A binder for this site on the Macro domain-containing protein from Poribacteria bacterium has to grip a surface made largely of loops. The loops are rich in glycine, which offers backbone but no side chain, and hydrophobic groups lie close to charges of both signs. The starting design is a 67-residue minibinder. Every structure here, and every gain, loss or tie, is computed rather than measured.

Target sequence: MEMVEVRQGSITDVECDVAVVNLFRGVKHPGGATGAMDRAMNGAITRAIADFDGELGECLVLDGQGSVKAKKVLVVGLGSSASFGYEEVEKAAYAAAKEGLKHGRTIATIIHGAGIGGLDPVEAAKRVASGSKKAFEEAGASDAKLLIVEFNPEKAKAVEEALKGG

Starting binder: NKKYYKVDVNSEEYKEFIKAYFEYEKTGDEDKFIKLIKKHGWEEYLRYVVYDDEAFYDYIMEKIKKQ

A model of the two together, with the target as the first chain:
């Protein structure tokens, strides 16, 4: 099995040690994949983020508690939406992977910035893979797996094709 | 940019939609967000952005019908 795999589906339904979603600074009404995860967890993310600032690379880890397929859910901060770009995607992915490795070796993630963040899904996914691989390499976690999960089948196909050929 | 989707994520109109969506996520001002979607015809942008949150998309579309 390759270190990085693309899967079409809902982040709420992926069996993994850690499922990564995100928030921009100041978001209190999560939407998109984070909103879907929050609803699957009966509002657990919304309740937990009262003290979460959403600073770039800030992590909040929640127990999945059987409500989702992931054992843990990790919310990573993306920082300010006004200054958000592909470098921030890479930094957030790095931080999420580094924190995620404390909780397991199979880490599923959405593509930071590919929806609400307004970035191109293919380029954002390349940065997610790059940042996550850096964290895995630094930790010596050669058995770690990154599952890039995208619910939109058109986005998922494009990302999978791009990550195969580069 | 290559076109992988129906939505051009580099267009200025899409960028304006993203600003409005993000303002909604910060403020919770649903009425303002719905009015902007209806005024500008941003239904496809919303669907593209929240494709993985069909309940929210359906909820907003129903609210638009009532306005």
């Amino acid at each position: 099995m390759e270190m990085v795999e693309v899967r079409q589906g809902s982040i709420t339904d992926v069996e993994c040690d850690v499922a990564v979603v995100n928030l921009f600074r100041g978001v209190k009404h999560p939407g998109g994949a984070t909103g879907a995860m929050d609803r699957a967890m009966n509002g657990a993310i919304t309740r937990a983020i009262a003290d979460f600032d959403g600073e770039l690379g800030e992590c909040l880890v929640l127990d999945g508690q059987g409500s989702v397929k992931a054992k843990k859910v990790l919310v990573v901060g993306l920082g300010s939406s006004a200054s958000f770009g592909y470098e921030e995607v890479e930094k957030a992915a790095y931080a999420a992977a580094k924190e995620g490795l404390k909780h397991g070796r199979t880490i599923a993630t959405i593509i930071h910035g590919a929806g609400i963040g307004g970035l191109d899904p293919v380029e954002a996914a390349k940065r997610v893979a790059s940042g996550s691989k850096k964290a895995f390499e630094e930790a010596g976690a050669s058995d770690a797996k990154l599952l890039i999960v995208e619910f939109n089948p058109e986005k998922a196909k494009a990302v999978e094709e791009a990550l195969k050929g580069g | 940019n290559k076109k992988y989707y129906k939505v051009d994520v580099n267009s200025e109109e899409y960028k304006e939609f993203i600003k409005a969506y993000f303002e909604y996520e910060k403020t919770g001002d649903e009425d303002k967000f719905i009015k902007l979607i209806k005024k500008h015809g941003w239904e496809e942008y919303l669907r593209y952005v929240v494709y993985d949150d069909e309940a929210f998309y359906d909820y907003i579309m129903e609210k638009i019908k009532k306005q």

Each trial is compared with the parent sequence, the best design up to that point.

## Trial 1: F22Q/Y51E

F22Q/Y51E scores above the starting design and becomes the parent sequence. In binder helix 1, F22 lies against target F24 and S81; glutamine keeps S81, gives up F24 and hydrogen-bonds to the backbone of target I116. At loop position 51, glutamate retains the tyrosine's contacts with target F151 and N152 but not P153. It adds a hydrogen bond to target N152 and a salt bridge to target K155, which may offset the nearby negative charge of target E150. Either substitution could account for the gain.

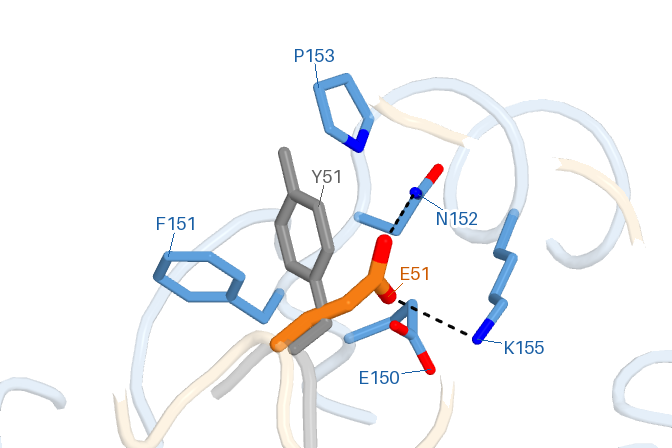
Y51E beside target E150, F151, N152, P153 and K155, with the old side chain gray, the new one orange and target residues blue. Dashes in these pictures mark polar contacts in a single prediction; the text goes by what most predictions agree on, which may be fewer bonds.

## Trial 2: I18L

I18L is predicted to bind better and is carried forward. This helix 1 residue touches target I116 and G118 as isoleucine, but only I116 as leucine. Elsewhere, binder Y21 reaches target G31 and binder Y48 hydrogen-bonds to target K155, while binder V9 leaves target D120. Leucine branches farther from the backbone and generally suits helices better, so it may let the helix settle more comfortably against the target.

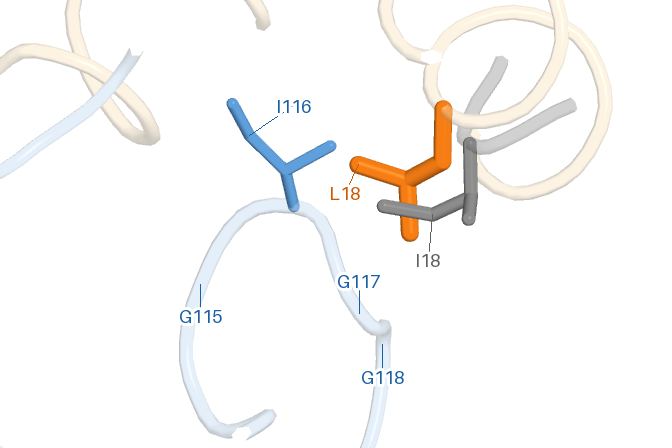
I18L with target G115, I116, G117 and G118.

## Trial 3: K2R/E25D

K2R/E25D comes out behind in the prediction. Neither lysine nor arginine at loop position 2 has a lasting contact with the target. In helix 1, E25 rests against target V27, G31 and I116 and hydrogen-bonds to the G31 backbone, while its own main chain pairs with that of target K28 and H29. Aspartate keeps only V27 and the main-chain bonds. Being a methylene shorter, it probably cannot reach target G31, although E25D is not tested alone.

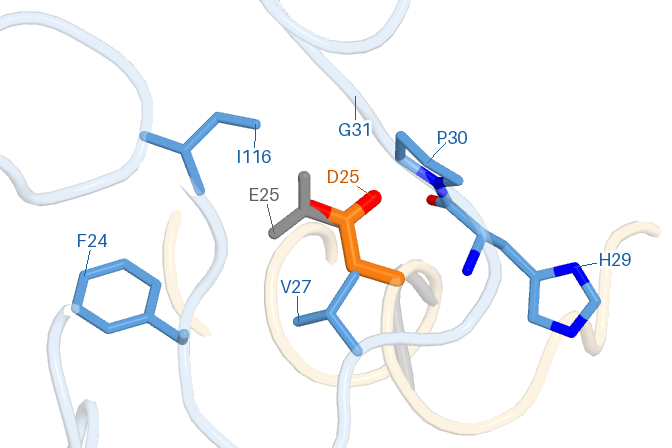
E25D among target V27, H29, G31 and I116.

## Trial 4: Y21V/G28A

Y21V/G28A is computed to be unfavorable. Y21 in helix 1 spans target G31 and I116, whereas valine reaches only I116. At loop position 28, alanine firms up a marginal contact with target H29, but binder D52 loses its packing against target A33. Valine's smaller size and modest helix propensity could explain the loss, as could the removal of a flexible loop glycine.

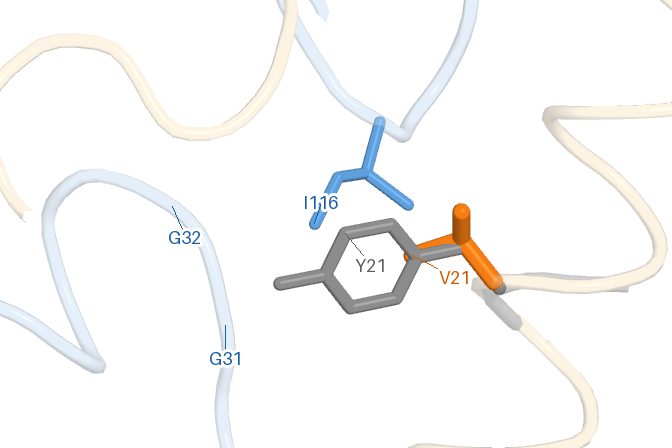
Y21V near target G31, G32 and I116.

## Trial 5: L18F/D53E

L18F/D53E scores far below the parent sequence. Phenylalanine extends the helix 1 contact from target I116 to S81 and G117, while binder Y21, Q22 and K26 lose their respective links to target G31, I116 and V27. At loop position 53, glutamate trades contact with target A36 and a salt bridge to R39 for contact with G35 and a hydrogen bond to the G32 backbone. Crowding by the ring and loss of the salt bridge are both plausible causes.

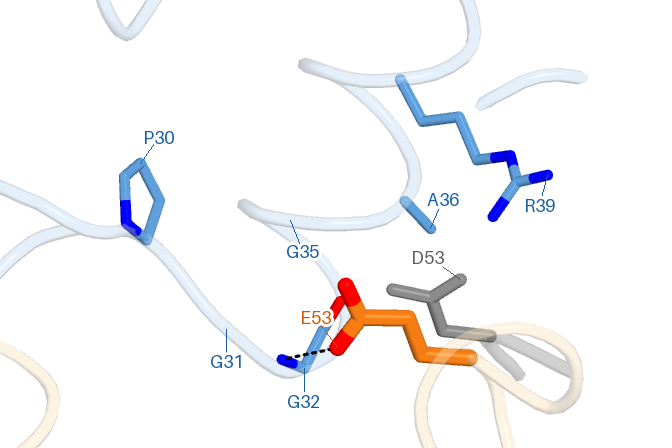
D53E with target G32, G35, A36 and R39.

## Trial 6: Y4S

Y4S scores about level with the parent sequence and is not kept. Tyrosine in this N-terminal loop leans on target E154, and serine instead hydrogen-bonds to target N152. One interaction may compensate for the other, or neither may contribute much.

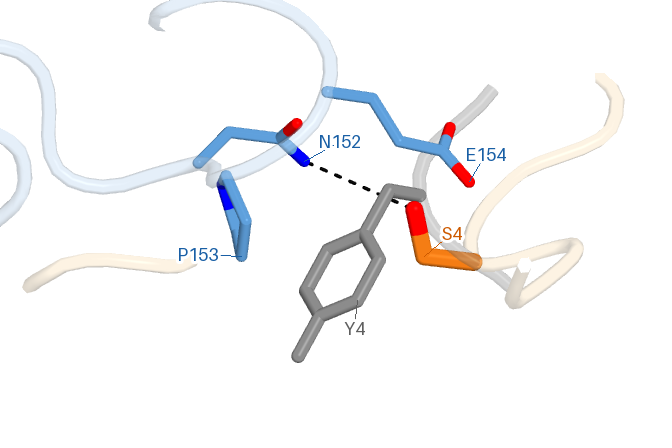
Y4S beside target N152, P153 and E154.

## Trial 7: V50A/D52S

The prediction is essentially unchanged by V50A/D52S, and the parent sequence stands. V50 in helix 3 only grazes target G32, and alanine has no persistent partner. In the following loop, serine keeps the contact of D52 with target F151 but loses that with A33. A negative charge at position 52 appears dispensable, at least in this pairing.

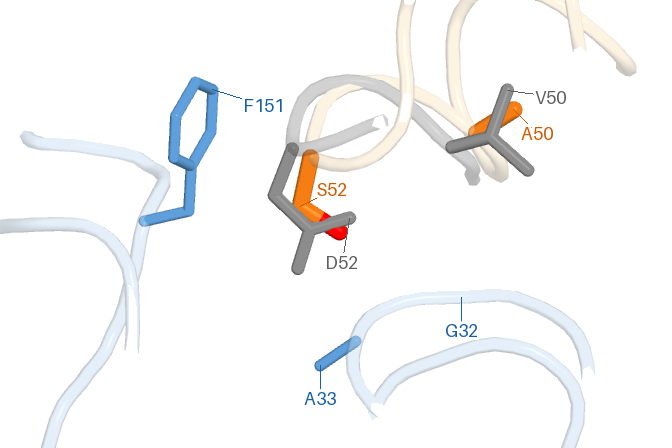
V50A/D52S near target G32, A33 and F151.

## Trial 8: Y21L/E51D

Y21L/E51D is computed to be roughly neutral and is not adopted. Leucine in helix 1 holds target I116 but not G31. Aspartate at loop position 51 stays against target F151, losing the interactions with N152 but also escaping the like charge of E150. Binder Y48 loses its hydrogen bond to target K155, while binder E25 gains packing against target H29, and binder V50 and D52 against target G32. These gains and losses may cancel.

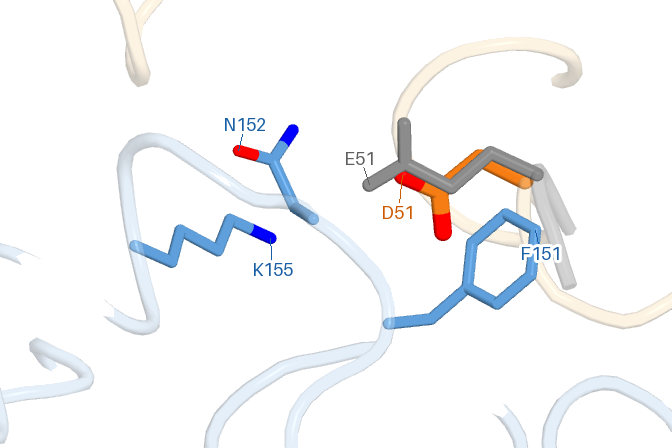
E51D with target F151, N152 and K155.

## Trial 9: K2Y

K2Y comes out about even in the prediction, so lysine stays. Tyrosine lies against target E154 and K155, where lysine at this loop position has no stable contact. The added packing brings no evident benefit, perhaps because holding a chain end in place carries its own cost.

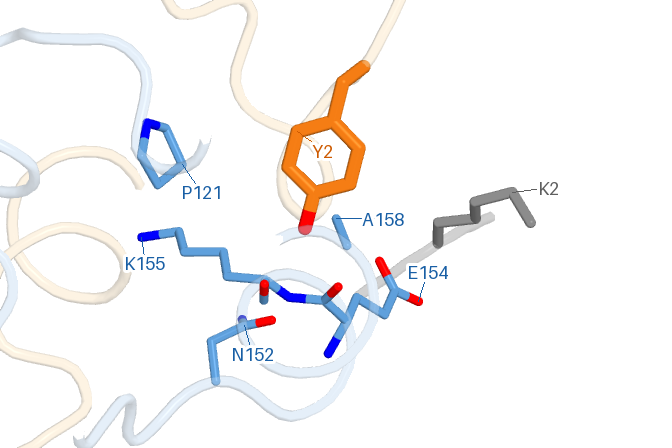
K2Y near target E154 and K155, with the old binder laid onto the new pose.

## Trial 10: E25R/V49I

E25R/V49I is predicted to bind far worse. Arginine preserves the main-chain pairing with target K28 and H29 and adds a hydrogen bond to the H29 backbone, but loses the bond to G31 and the contact with I116. In helix 3, V49 touches target G115 and I116, and isoleucine only G115. Binder Y21, Q22 and K26 also lose interactions. A long cation is likely a poor replacement for a carboxylate that accepts a backbone hydrogen bond, though V49I may share responsibility.

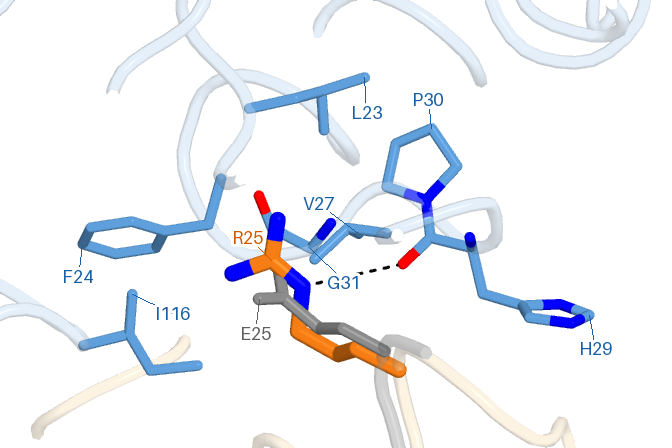
E25R among target V27, H29, G31 and I116.

## Trial 11: Y14H/E51T

With Y14H/E51T, the design falls far behind in the prediction. Position 14 in helix 1 remains peripheral, brushing target G115 before and I116 after. Threonine at position 51 loses the interactions with target N152 and scarcely reaches F151. The whole binder shifts: its F17, Y21 and E54 find new contacts, while its Q22 and K26 lose their hold on target I116, V27 and S81. The β-branched threonine may fit this loop poorly, but its effect cannot be separated from that of Y14H.

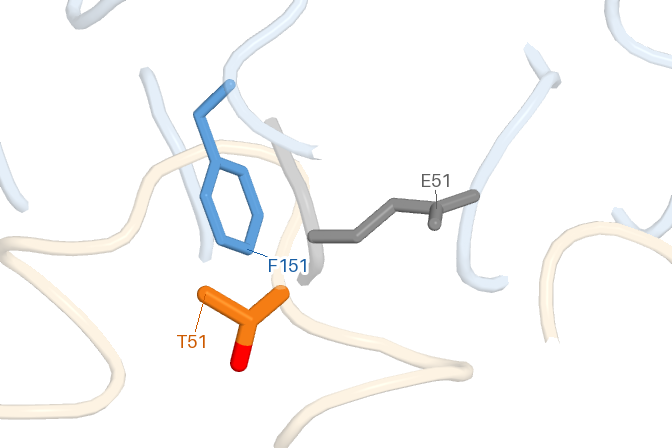
E51T beside target F151, with the old binder laid onto the new pose.

## Trial 12: Y4F

Y4F is predicted to bind about as well as the parent sequence, which is retained. Without its hydroxyl, the ring contacts target K155 in place of E154. Together with Y4S, this suggests that neither the ring nor the hydroxyl is essential at this loop position.

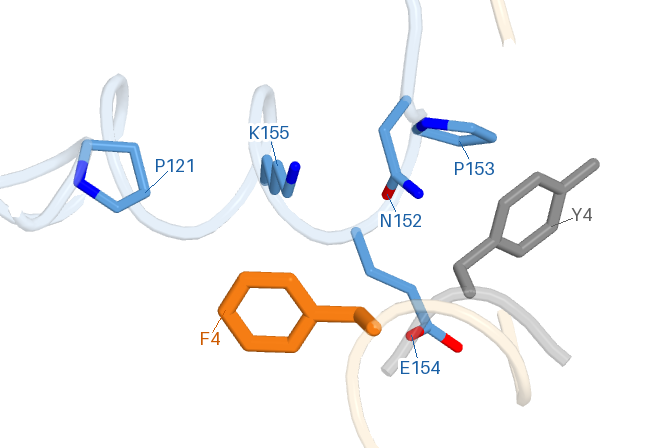
Y4F near target N152, E154 and K155.

## Trial 13: Y5V/E25F

Y5V/E25F is computed to be strongly unfavorable. The binder cannot be placed reliably on the target, so no new contacts can be described. In the parent sequence, loop residue Y5 has no consistent partner, whereas E25 is hydrogen-bonded to target K28, H29 and G31. Replacing that carboxylate with a bulky nonpolar ring is therefore the likelier cause.

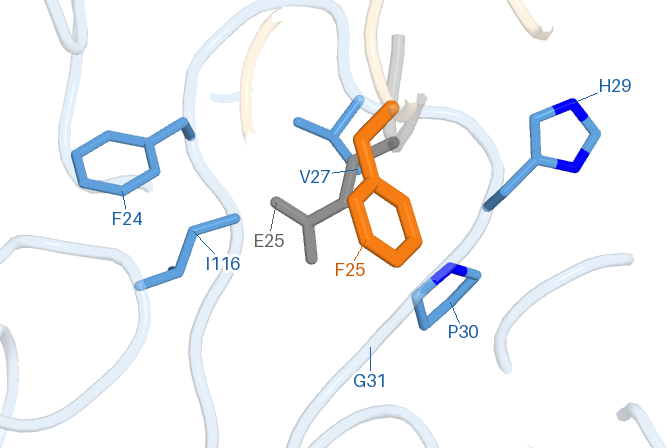
E25F with target V27, H29, G31 and I116.

## Trial 14: E25N/D53Q

E25N/D53Q scores far below the parent sequence. Asparagine retains target V27 and the main-chain pairing and adds a bond to the target H29 backbone, but loses G31 and I116. Glutamine at position 53 touches target G32, G35, A36 and R39 and hydrogen-bonds to the G32 backbone, yet cannot form the R39 salt bridge. The new contacts of these neutral amides apparently do not make up for what one or both carboxylates provide.

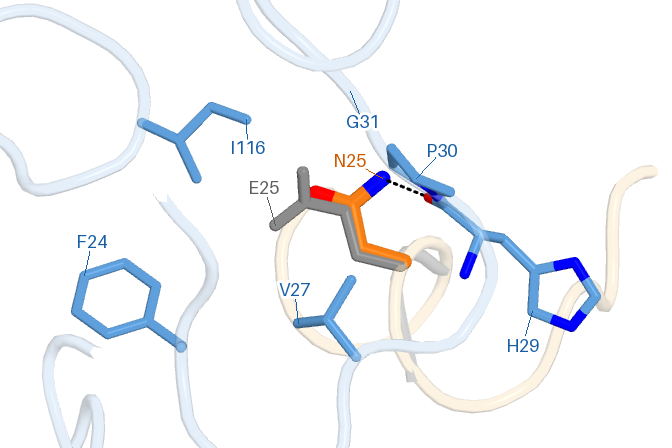
E25N among target V27, H29, G31 and I116.

## Trial 15: Q22L/K26I

Q22L/K26I comes out ahead in the prediction and becomes the parent sequence. Both positions are in helix 1. Leucine gives up the glutamine's hydrogen bond to the target I116 backbone and nestles against target F24 and I116. Isoleucine drops the lysine's hydrogen bond to target S81, keeps target V27 and adds target G26. Binder Y4 also gains contacts with target D120, P121 and K155, while binder Y21 leaves target G31. Covering this nonpolar patch may be worth more than hydrogen bonds that compete with water, though neither substitution is tested alone.

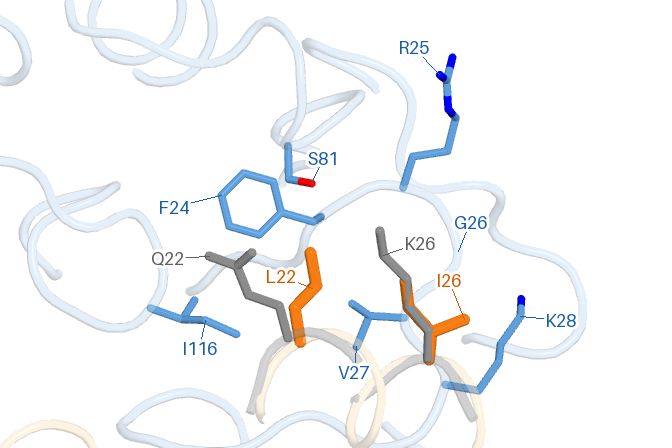
Q22L/K26I with target F24, G26, V27, S81 and I116.

## Trial 16: Y14L

Y14L is predicted to bind worse and is discarded. The helix 1 tyrosine only skims target G115, and leucine makes no lasting contact. So small a change in contacts does not explain the result; the ring may instead support the binder's own fold.

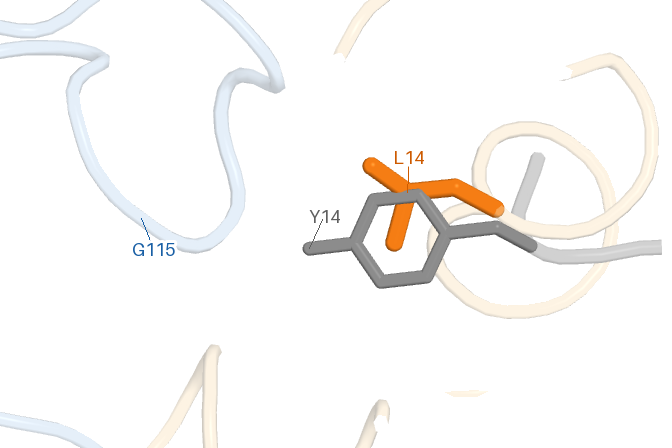
Y14L near target G115.

## Trial 17: E54P/A55V

E54P/A55V scores on a par with the parent sequence and is not retained. At the start of helix 4, neither glutamate nor proline at position 54 engages the target, and both alanine and valine at position 55 touch target R39. Proline is often tolerated in the first turn of a helix, which may be why it passes without evident cost.

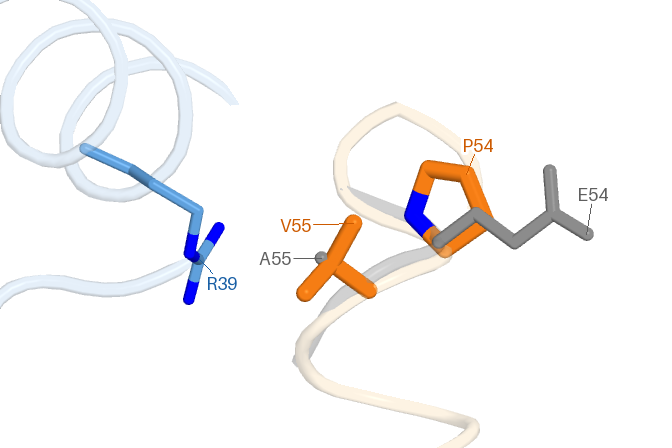
E54P/A55V beside target R39.

## The final design and what the predictions favor

The best design comes from trial 15. It carries I18L/F22L/K26I/Y51E and is predicted to bind far better than the starting design, with a confidently modelled interface.

Final binder: NKKYYKVDVNSEEYKEFLKAYLEYEITGDEDKFIKLIKKHGWEEYLRYVVEDDEAFYDYIMEKIKKQ

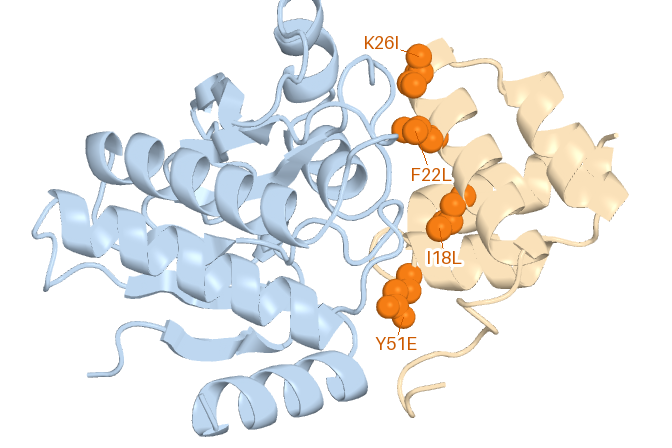
The final complex, with the target pale blue, the binder pale orange and side chains that differ from the start as orange spheres.

The predictions favor a hydrophobic face on binder helix 1, with L18, Y21 and L22 gathered around target I116, and binder L22 and I26 covering target F24, G26 and V27. Leucine at position 18 is the only gain traced to a single substitution. Designs with phenylalanine at 18, valine at 21 or a replacement for Y14 score lower, whereas leucine at 21 is tolerated in the pairing tested.

They also favor acidic side chains of the right length around that face. Binder E25 reaches the backbone of target G31, and binder D53 pairs with target R39. Every design that alters either scores lower, even when the charge is preserved, although each includes a second substitution. Binder E51 engages target N152 and K155; aspartate appears acceptable there, while threonine occurs in a strongly unfavorable pair.

Binder positions 2, 4, 50, 52, 54 and 55 accept the substitutions tried with little computed effect. The predictions thus favor keeping Y14, E25 and D53 and fitting aliphatic side chains to the target's nonpolar patch over adding contacts at the edge of the interface.